The target is a SprT-like domain-containing protein from Prevotellaceae, possibly a single domain of it.

Target sequence: MKVTLEYVERKFAEFNDLMFEGKLKPLPFRLSRARTFLGMVRYKRKRKLFGGWHYSDFQFVISCLYDMPENEVEDTIIHEMIHYWIFSNQMQDNKPHGNLFCGKMEEINRRFGRHLTVTHTKTEADLSNDREIRRHLICISKIKDSDVLGITIASKTKLFMLWDELPKVRQVAECAWYVSTDPFFNRFPRASSLKIYRISKEDLDAHRHDFKPLVRMGDTIMVGRQ

Starting nanobody (VHH) sequence: EVQLVESGGGLVQPGGSLRLSCAASGFTVSSRAMSWVRQAPGKGLEWIGTIYTSGNTKYNPSLKSLVTISRDNSKNTLYLQMNSLRAEDTATYYCAAADGPDDSDTIIRFFYWGQGTTVTVSS

Predicted starting complex, target first:
Amino acid sequence: MKVTLEYVERKFAEFNDLMFEGKLKPLPFRLSRARTFLGMVRYKRKRKLFGGWHYSDFQFVISCLYDMPENEVEDTIIHEMIHYWIFSNQMQDNKPHGNLFCGKMEEINRRFGRHLTVTHTKTEADLSNDREIRRHLICISKIKDSDVLGITIASKTKLFMLWDELPKVRQVAECAWYVSTDPFFNRFPRASSLKIYRISKEDLDAHRHDFKPLVRMGDTIMVGRQ
Amino acid sequence: EVQLVESGGGLVQPGGSLRLSCAASGFTVSSRAMSWVRQAPGKGLEWIGTIYTSGNTKYNPSLKSLVTISRDNSKNTLYLQMNSLRAEDTATYYCAAADGPDDSDTIIRFFYWGQGTTVTVSS
């Protein structure tokens, strides 16, 4: 889904009423295109005279970079609301995802049938919904004695190694190299080693319209303009 | 408006020789890296070799003994000399010019391509 400020504000209010007794105070909402997080509560803190921290100046930030399923966006919002609940009530947890966080998380999971976790990492769906335009160096492999297709996305630094080594893989019948900017291929990791991922013929055929063949010219690569 | 026109293709017997020409317009052949590429029927594109602005050449190691690339700056023409031709050398042969003197992105380069000229090696 596309994440908007209006959506985040509406869901914050909804979950505040359901899960926090409506007691969380409104705060500034922001969208971010940063790649380093899915959600965040920003704050300032000051050391208290007798230890501990005082938290203030909150901002609620949700990523709009990824096209995630709504349930994942909701869980991100709820996860950050638990942090806000701790900080805005000036509570002191023993660590960022400590006893207070986990206690509230488990209550929410039990009461509302959710599957919140302390791990705030990108899912495979989050990566596959990245719509940013990137140049992909793509090898399509045919697997011996089957209709199975493989895909490898190369970085520039790994391109020649993969070019030389993929045809030597015992299970590989054929390799062909292309360049594309289709965002569909953002979902595949750039290979750090000799790896081949599965791709369906249907997905490949739906997303190969801009493929330009690559031709190896010694230590460089030629791309035809047509 | 870069244009490249290949000529000199045709039917040749095994063991024969052939010289292909590529007439360039819109730029000077010595001002860009110039390449020959071929495509056999049902096969992918195969790089033959490149002549650089310096006059230095590089060749596909599998073809090096069979081919020579040269240019004539006075005629603004690139040449491919092929010797000891075999049936597997049957292909469409393309001339390509680099899209500028760029080497800041040395791994991937765009090229302007000609229409190709067909060589058939058959008895």

The site centers on a target strand running from Thr220 through Ile221 and Met222 to Val223. Around it lie the target's strand residues Leu137, Val215 and Met217, a helical patch of Lys156, Thr157, Leu159 and Phe160, and loops bearing Arg135, Asp219 and Arg225.

Numbering is sequential along each chain and follows no antibody scheme; the binder ends at 123, so higher numbers always belong to the target. All structures and binding effects here are computed rather than measured. Each mutant is compared with the parent sequence, meaning the best design so far.

## Mutant 1

What does Asp99Gln, in the binder's CDR3 loop, do to predicted affinity?

Result: Predicted affinity increases, and Gln99 is carried forward. Asp99 forms a salt bridge with target Arg225, whereas Gln99 has no lasting target contact. Arg225 now lies against binder framework residues Tyr94 and Trp113 instead of Tyr112. This new packing may be worth more than the salt bridge.

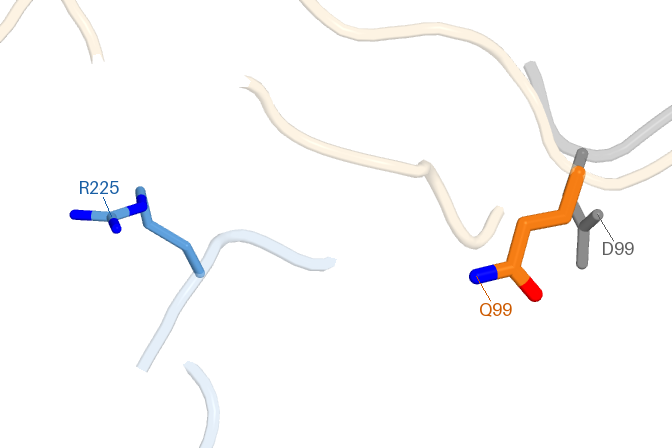
Asp99Gln is shown near target Arg225, with the old side chain gray, the new one orange and the target blue. The close-ups each come from a single predicted structure, whose polar contacts are dashed; the description keeps to bonds found in a majority of the models.

## Mutant 2

How does Thr106Ile/Ile107Leu/Ile108Val/Arg109Leu, a run of aliphatic residues in CDR3, fare?

Result: The set is predicted to be harmful and is not kept. The binder shifts, with Ile106 and Leu107 lying against the target's helical patch. Positions 107 and 109 lose their backbone hydrogen bonds to the central strand, although Phe110 gains one, and Val108 gives up contact with target Leu137. Poorer strand pairing may outweigh the added packing.

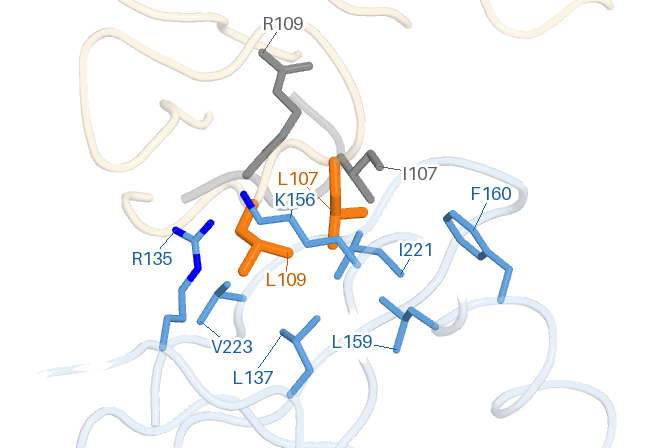
Ile107Leu and Arg109Leu are shown with target Arg135, Lys156, Leu159, Phe160, Ile221 and Val223.

## Mutant 3

What follows from Ala98Gly/Thr106Gly/Arg109Ile/Phe111Tyr in CDR3?

Result: Predicted affinity is about the same, and the parent sequence stays. Neither glycine holds a target contact. In a shifted pose, position 109 trades its backbone hydrogen bonds for hydrophobic contact with target Leu137, Leu159 and Ile221. The ring at 111 moves from target Met217 and Met222 to Arg135 and Val223. Gains and losses appear to cancel.

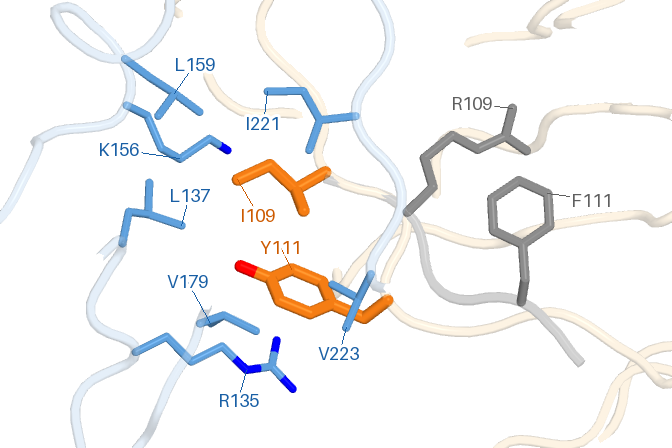
Arg109Ile and Phe111Tyr appear with target Arg135, Leu137, Leu159, Ile221 and Val223.

## Mutant 4

What is the effect of Ser104Thr/Thr106Pro/Arg109Asp/Phe111Gln in CDR3?

Result: Predicted affinity decreases, so the mutations are dropped. The pose changes, and Pro106 takes over Ile107's contacts with target Phe160 and Ile221, while position 104 stays off the target. Asp109 touches target Val223 but lacks the arginine's backbone bonds, and Gln111 leaves both target methionines. Polar side chains probably suit this hydrophobic surface poorly, though no single mutation can be blamed.

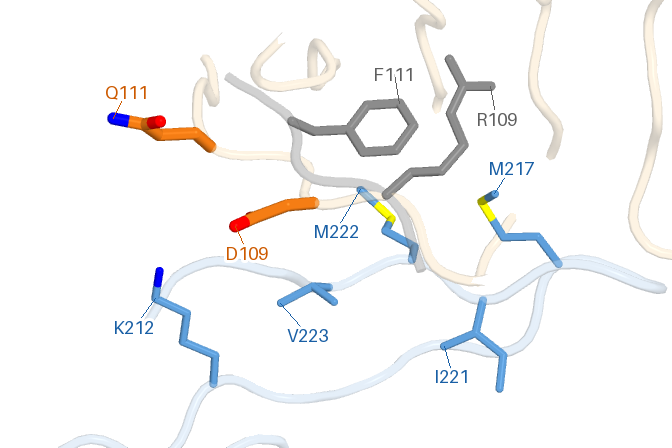
Arg109Asp and Phe111Gln are drawn with target Met217, Ile221, Met222 and Val223.

## Mutant 5

What does Arg109Leu do on its own?

Result: It is predicted to be harmful, and Arg109 stays. Leu109 rests against target Ile221, but the binder moves and loses the backbone hydrogen bonds from both 109 and 107. A side-chain change can thus disturb main-chain pairing, and leucine's packing seems too limited to compensate.

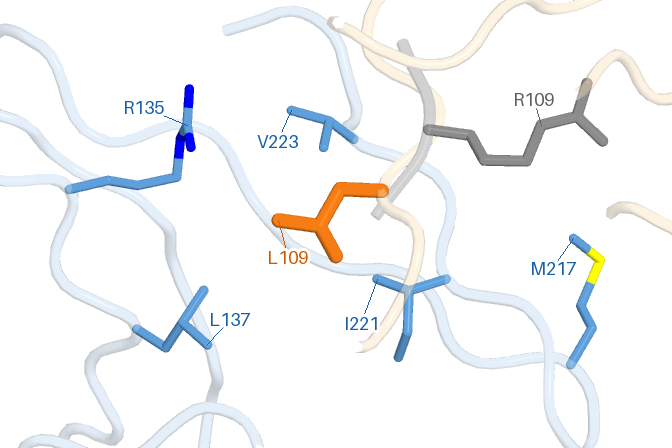
Arg109Leu is shown among target Arg135, Leu137, Ile221 and Val223.

## Mutant 6

How does Ile107Pro/Phe110Lys in CDR3 compare with the parent sequence?

Result: The pair is predicted to be helpful, and both mutations are carried forward. Pro107 retains the isoleucine's contact with target Phe160 and its backbone bond to Ile221, which proline can accept through its carbonyl. Lys110 only grazes target Val223, where phenylalanine packs. These contacts do not explain the gain; proline may stiffen the loop in a suitable shape, but it is not tested alone.

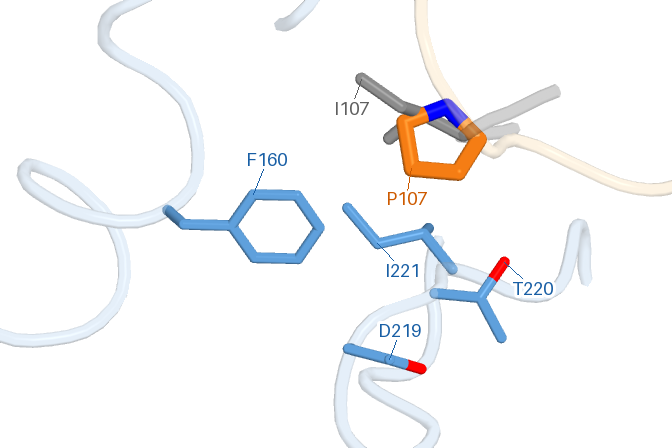
Ile107Pro is shown beside target Phe160, Asp219, Thr220 and Ile221.

## Mutant 7

What happens when Gln99Asp restores the starting residue?

Result: Predicted affinity decreases, and Gln99 remains. Neither residue holds a target contact here, so the salt bridge does not return, and binder Tyr94 loses a hydrogen bond to target Arg225. As in mutant 1, position 99 seems to act indirectly, through the framework's contact with that arginine.

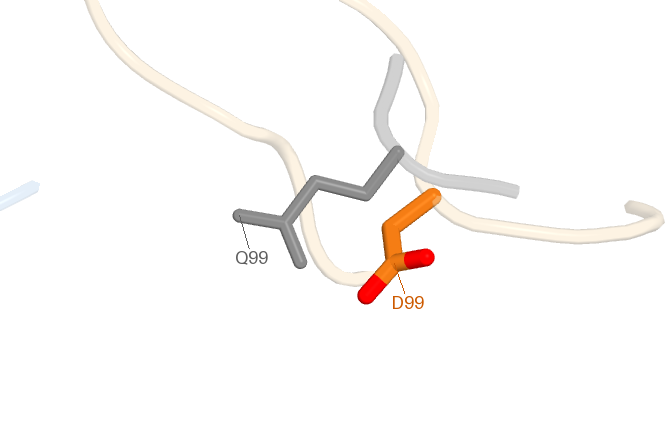
Gln99Asp is shown with no target residue near enough to draw.

## Mutant 8

How does the binder respond to Ala96Val/Ser104Ile/Asp105Glu/Ile108Trp in CDR3?

Result: Predicted affinity decreases sharply, and the set is discarded. In the parent sequence, Ile108 lies against target Leu137 and Ile221, while the other three positions make little or no contact. The mutant cannot be placed reliably, so its contacts are unknown. All four side chains grow, making crowding one possible cause.

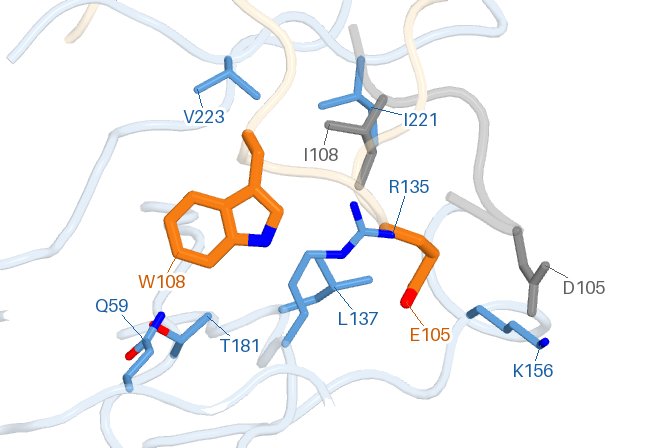
Ile108Trp and Asp105Glu are laid onto the earlier pose, near target Arg135, Leu137, Lys156 and Ile221.

## Mutant 9

What does Thr106Gly/Arg109Ile/Lys110Phe/Phe111Tyr do in CDR3?

Result: Predicted affinity increases, and this mutant becomes the parent sequence. Gly106 gives up threonine's hydrogen bond to target Arg135, and the pose shifts. The backbone bonds to target Ile221 and Val223 pass from position 109 to Phe110, which also packs against Thr220 and Met222. Ile109 meets target Leu137 and Ile221, Tyr111 moves from the methionines to Val223, and framework Leu45 and Trp47 gain contacts.

The new register appears to combine strand pairing with hydrophobic packing. Mutant 3 differs only in having Gly98 and Ile107, so the benefit seems to depend on Ala98, Pro107 or both.

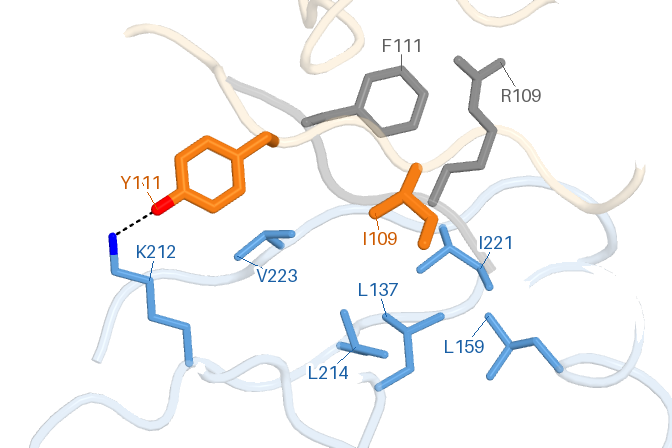
Arg109Ile and Phe111Tyr are shown with the old binder laid onto the new pose, near target Leu137, Leu159, Ile221 and Val223.

## Mutant 10

What comes of Ile109Phe/Tyr111Glu, on either side of binder Phe110?

Result: The pair is predicted to be harmful and is not adopted. Phe109 reaches more of the target, adding Lys156, Leu159, Leu214 and Val223, and Glu111 forms a salt bridge with target Arg135. However, binder Trp47 loses target Thr220, and Pro107 loses Leu159. The contacts do not clearly explain the decrease; the larger ring may displace its neighbors, or glutamate may be costly to desolvate.

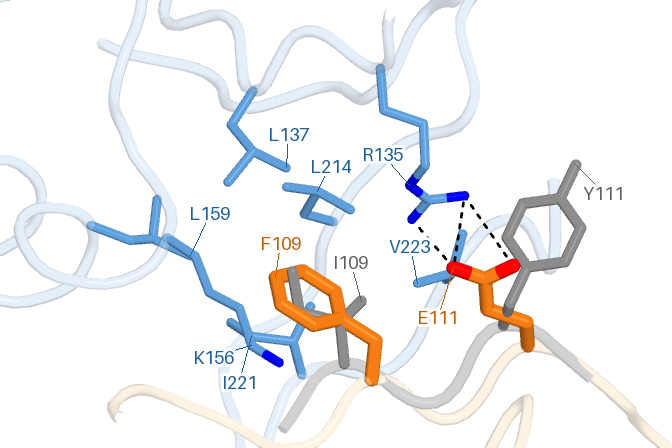
Ile109Phe and Tyr111Glu appear with target Arg135, Leu137, Leu159, Leu214, Ile221 and Val223.

## Mutant 11

What is the effect of shortening two CDR3 side chains with Asp105Ala/Ile109Val?

Result: Predicted affinity decreases, leaving the parent sequence unchanged. Position 105 only brushes the target's helical patch either way. Valine, one carbon smaller than isoleucine, keeps target Ile221 but loses Leu137, and binder Leu45 loses Met217. Reduced hydrophobic packing is a plausible cause, although removing the aspartate's charge may also matter.

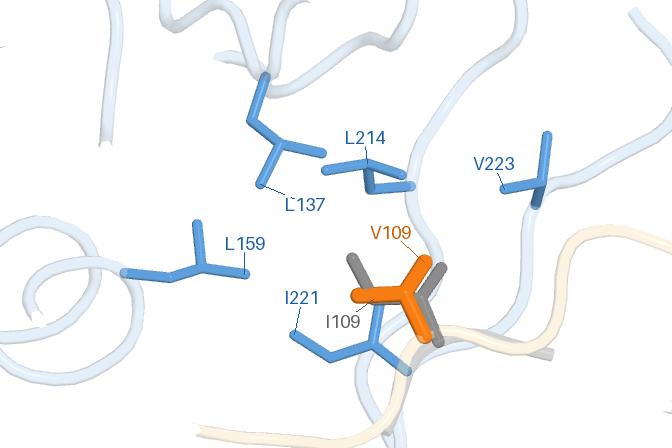
Ile109Val is drawn with target Leu137, Leu159, Leu214, Ile221 and Val223.

## Mutant 12

How does Pro107Lys/Phe110Tyr in CDR3 fare?

Result: It is predicted to be very harmful and is dropped. Tyr110 preserves the phenylalanine's contacts. Pro107 nestles against target Lys156, Leu159, Phe160 and Ile221, whereas Lys107 contacts only Phe160 and Asp219; binder Ile109 also loses Leu137. This points to the flexible, charged lysine, though a cost from the tyrosine hydroxyl cannot be excluded.

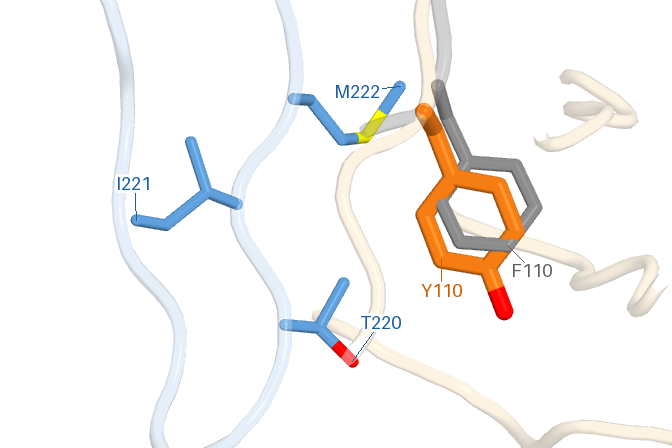
Phe110Tyr is shown against target Thr220, Ile221 and Met222.

## Mutant 13

What happens when Asp105Asn/Tyr111Arg makes CDR3 more positive?

Result: Predicted affinity decreases, and neither mutation is kept. Asn105 sits more closely against target Thr157. Arg111 maintains the contact with target Val223 but brings its charge near Lys212, and binder Leu45 loses Met217. Repulsion between the two positive side chains may contribute.

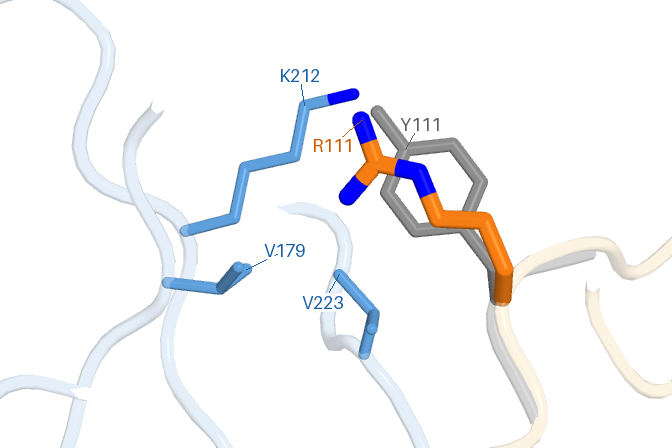
Tyr111Arg is shown near target Val179, Lys212 and Val223.

## Mutant 14

What follows from Gln99Leu/Ile108Trp/Phe110Arg/Tyr111Ser in CDR3?

Result: Predicted affinity decreases steeply, and the parent sequence stands. No dependable complex emerges, so any explanation is tentative. The mutations remove two aromatic rings from the target's central strand, along with the amide of Gln99, a residue that now hydrogen-bonds to target Arg135. Trp108 is shared with mutant 8 but is isolated in neither.

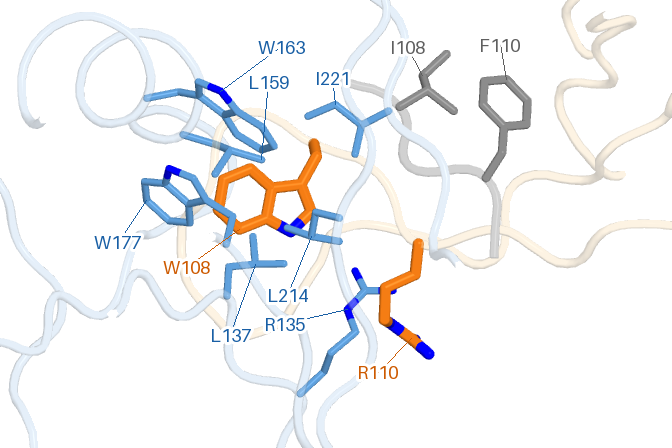
Ile108Trp and Phe110Arg are laid onto the earlier pose, near target Arg135, Leu137, Leu159 and Ile221.

## Mutant 15

What does Ile108Val, in CDR3, do alone?

Result: It is predicted to be harmless but brings no clear gain, so Ile108 stays. Both side chains merely skim target Lys156 and Ile221, which probably explains why losing one carbon matters little.

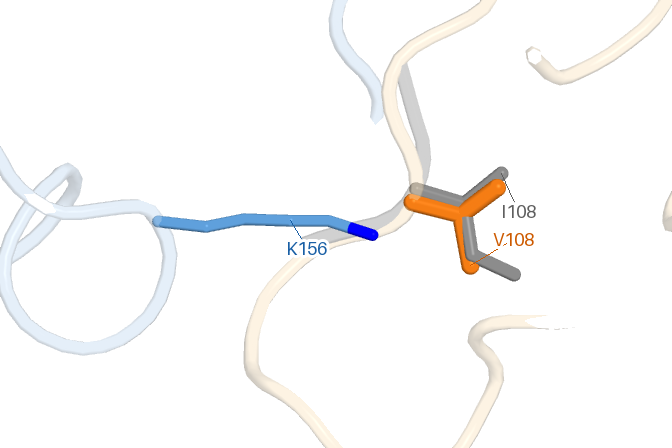
Ile108Val is shown beside target Lys156.

## What the predictions favor

The best design overall is mutant 9, which carries Asp99Gln/Thr106Gly/Ile107Pro/Arg109Ile/Phe111Tyr. It is predicted to bind far better than the start, with moderate confidence in the modelled interface.

Final sequence: EVQLVESGGGLVQPGGSLRLSCAASGFTVSSRAMSWVRQAPGKGLEWIGTIYTSGNTKYNPSLKSLVTISRDNSKNTLYLQMNSLRAEDTATYYCAAAQGPDDSDGPIIFYYWGQGTTVTVSS

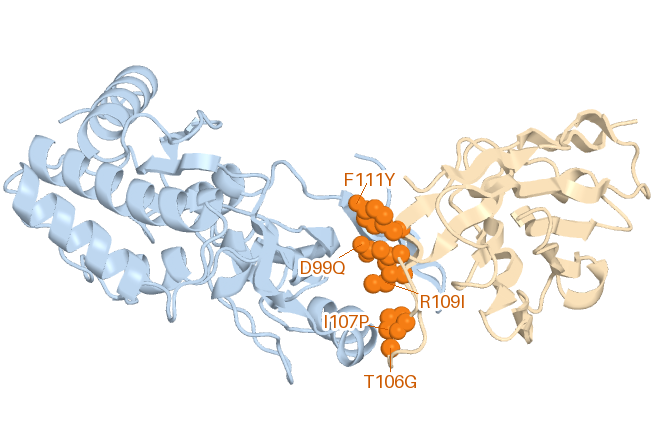
The whole final complex is shown with the target pale blue, the binder pale orange and the side chains that differ from the start as orange spheres.

The predictions favor a CDR3 that pairs its backbone with target Ile221 and Val223 and covers the surrounding hydrophobic surface. On the binder, that means proline at 107 against the helical patch, isoleucine at 109 reaching target Leu137, phenylalanine at 110 over Thr220 and Met222, and an uncharged aromatic at 111 on Val223. Glutamine is preferred to aspartate at 99. Framework Val37, Leu45, Trp47 and Trp113 supply nonpolar contact with the target's two methionines.

The predictions disfavor lysine at 107, tryptophan at 108, larger or smaller replacements for Ile109, and charged or small polar residues at 111, although these lessons come from combined mutations. An added salt bridge or a wider set of contacts does not by itself raise predicted affinity at this site.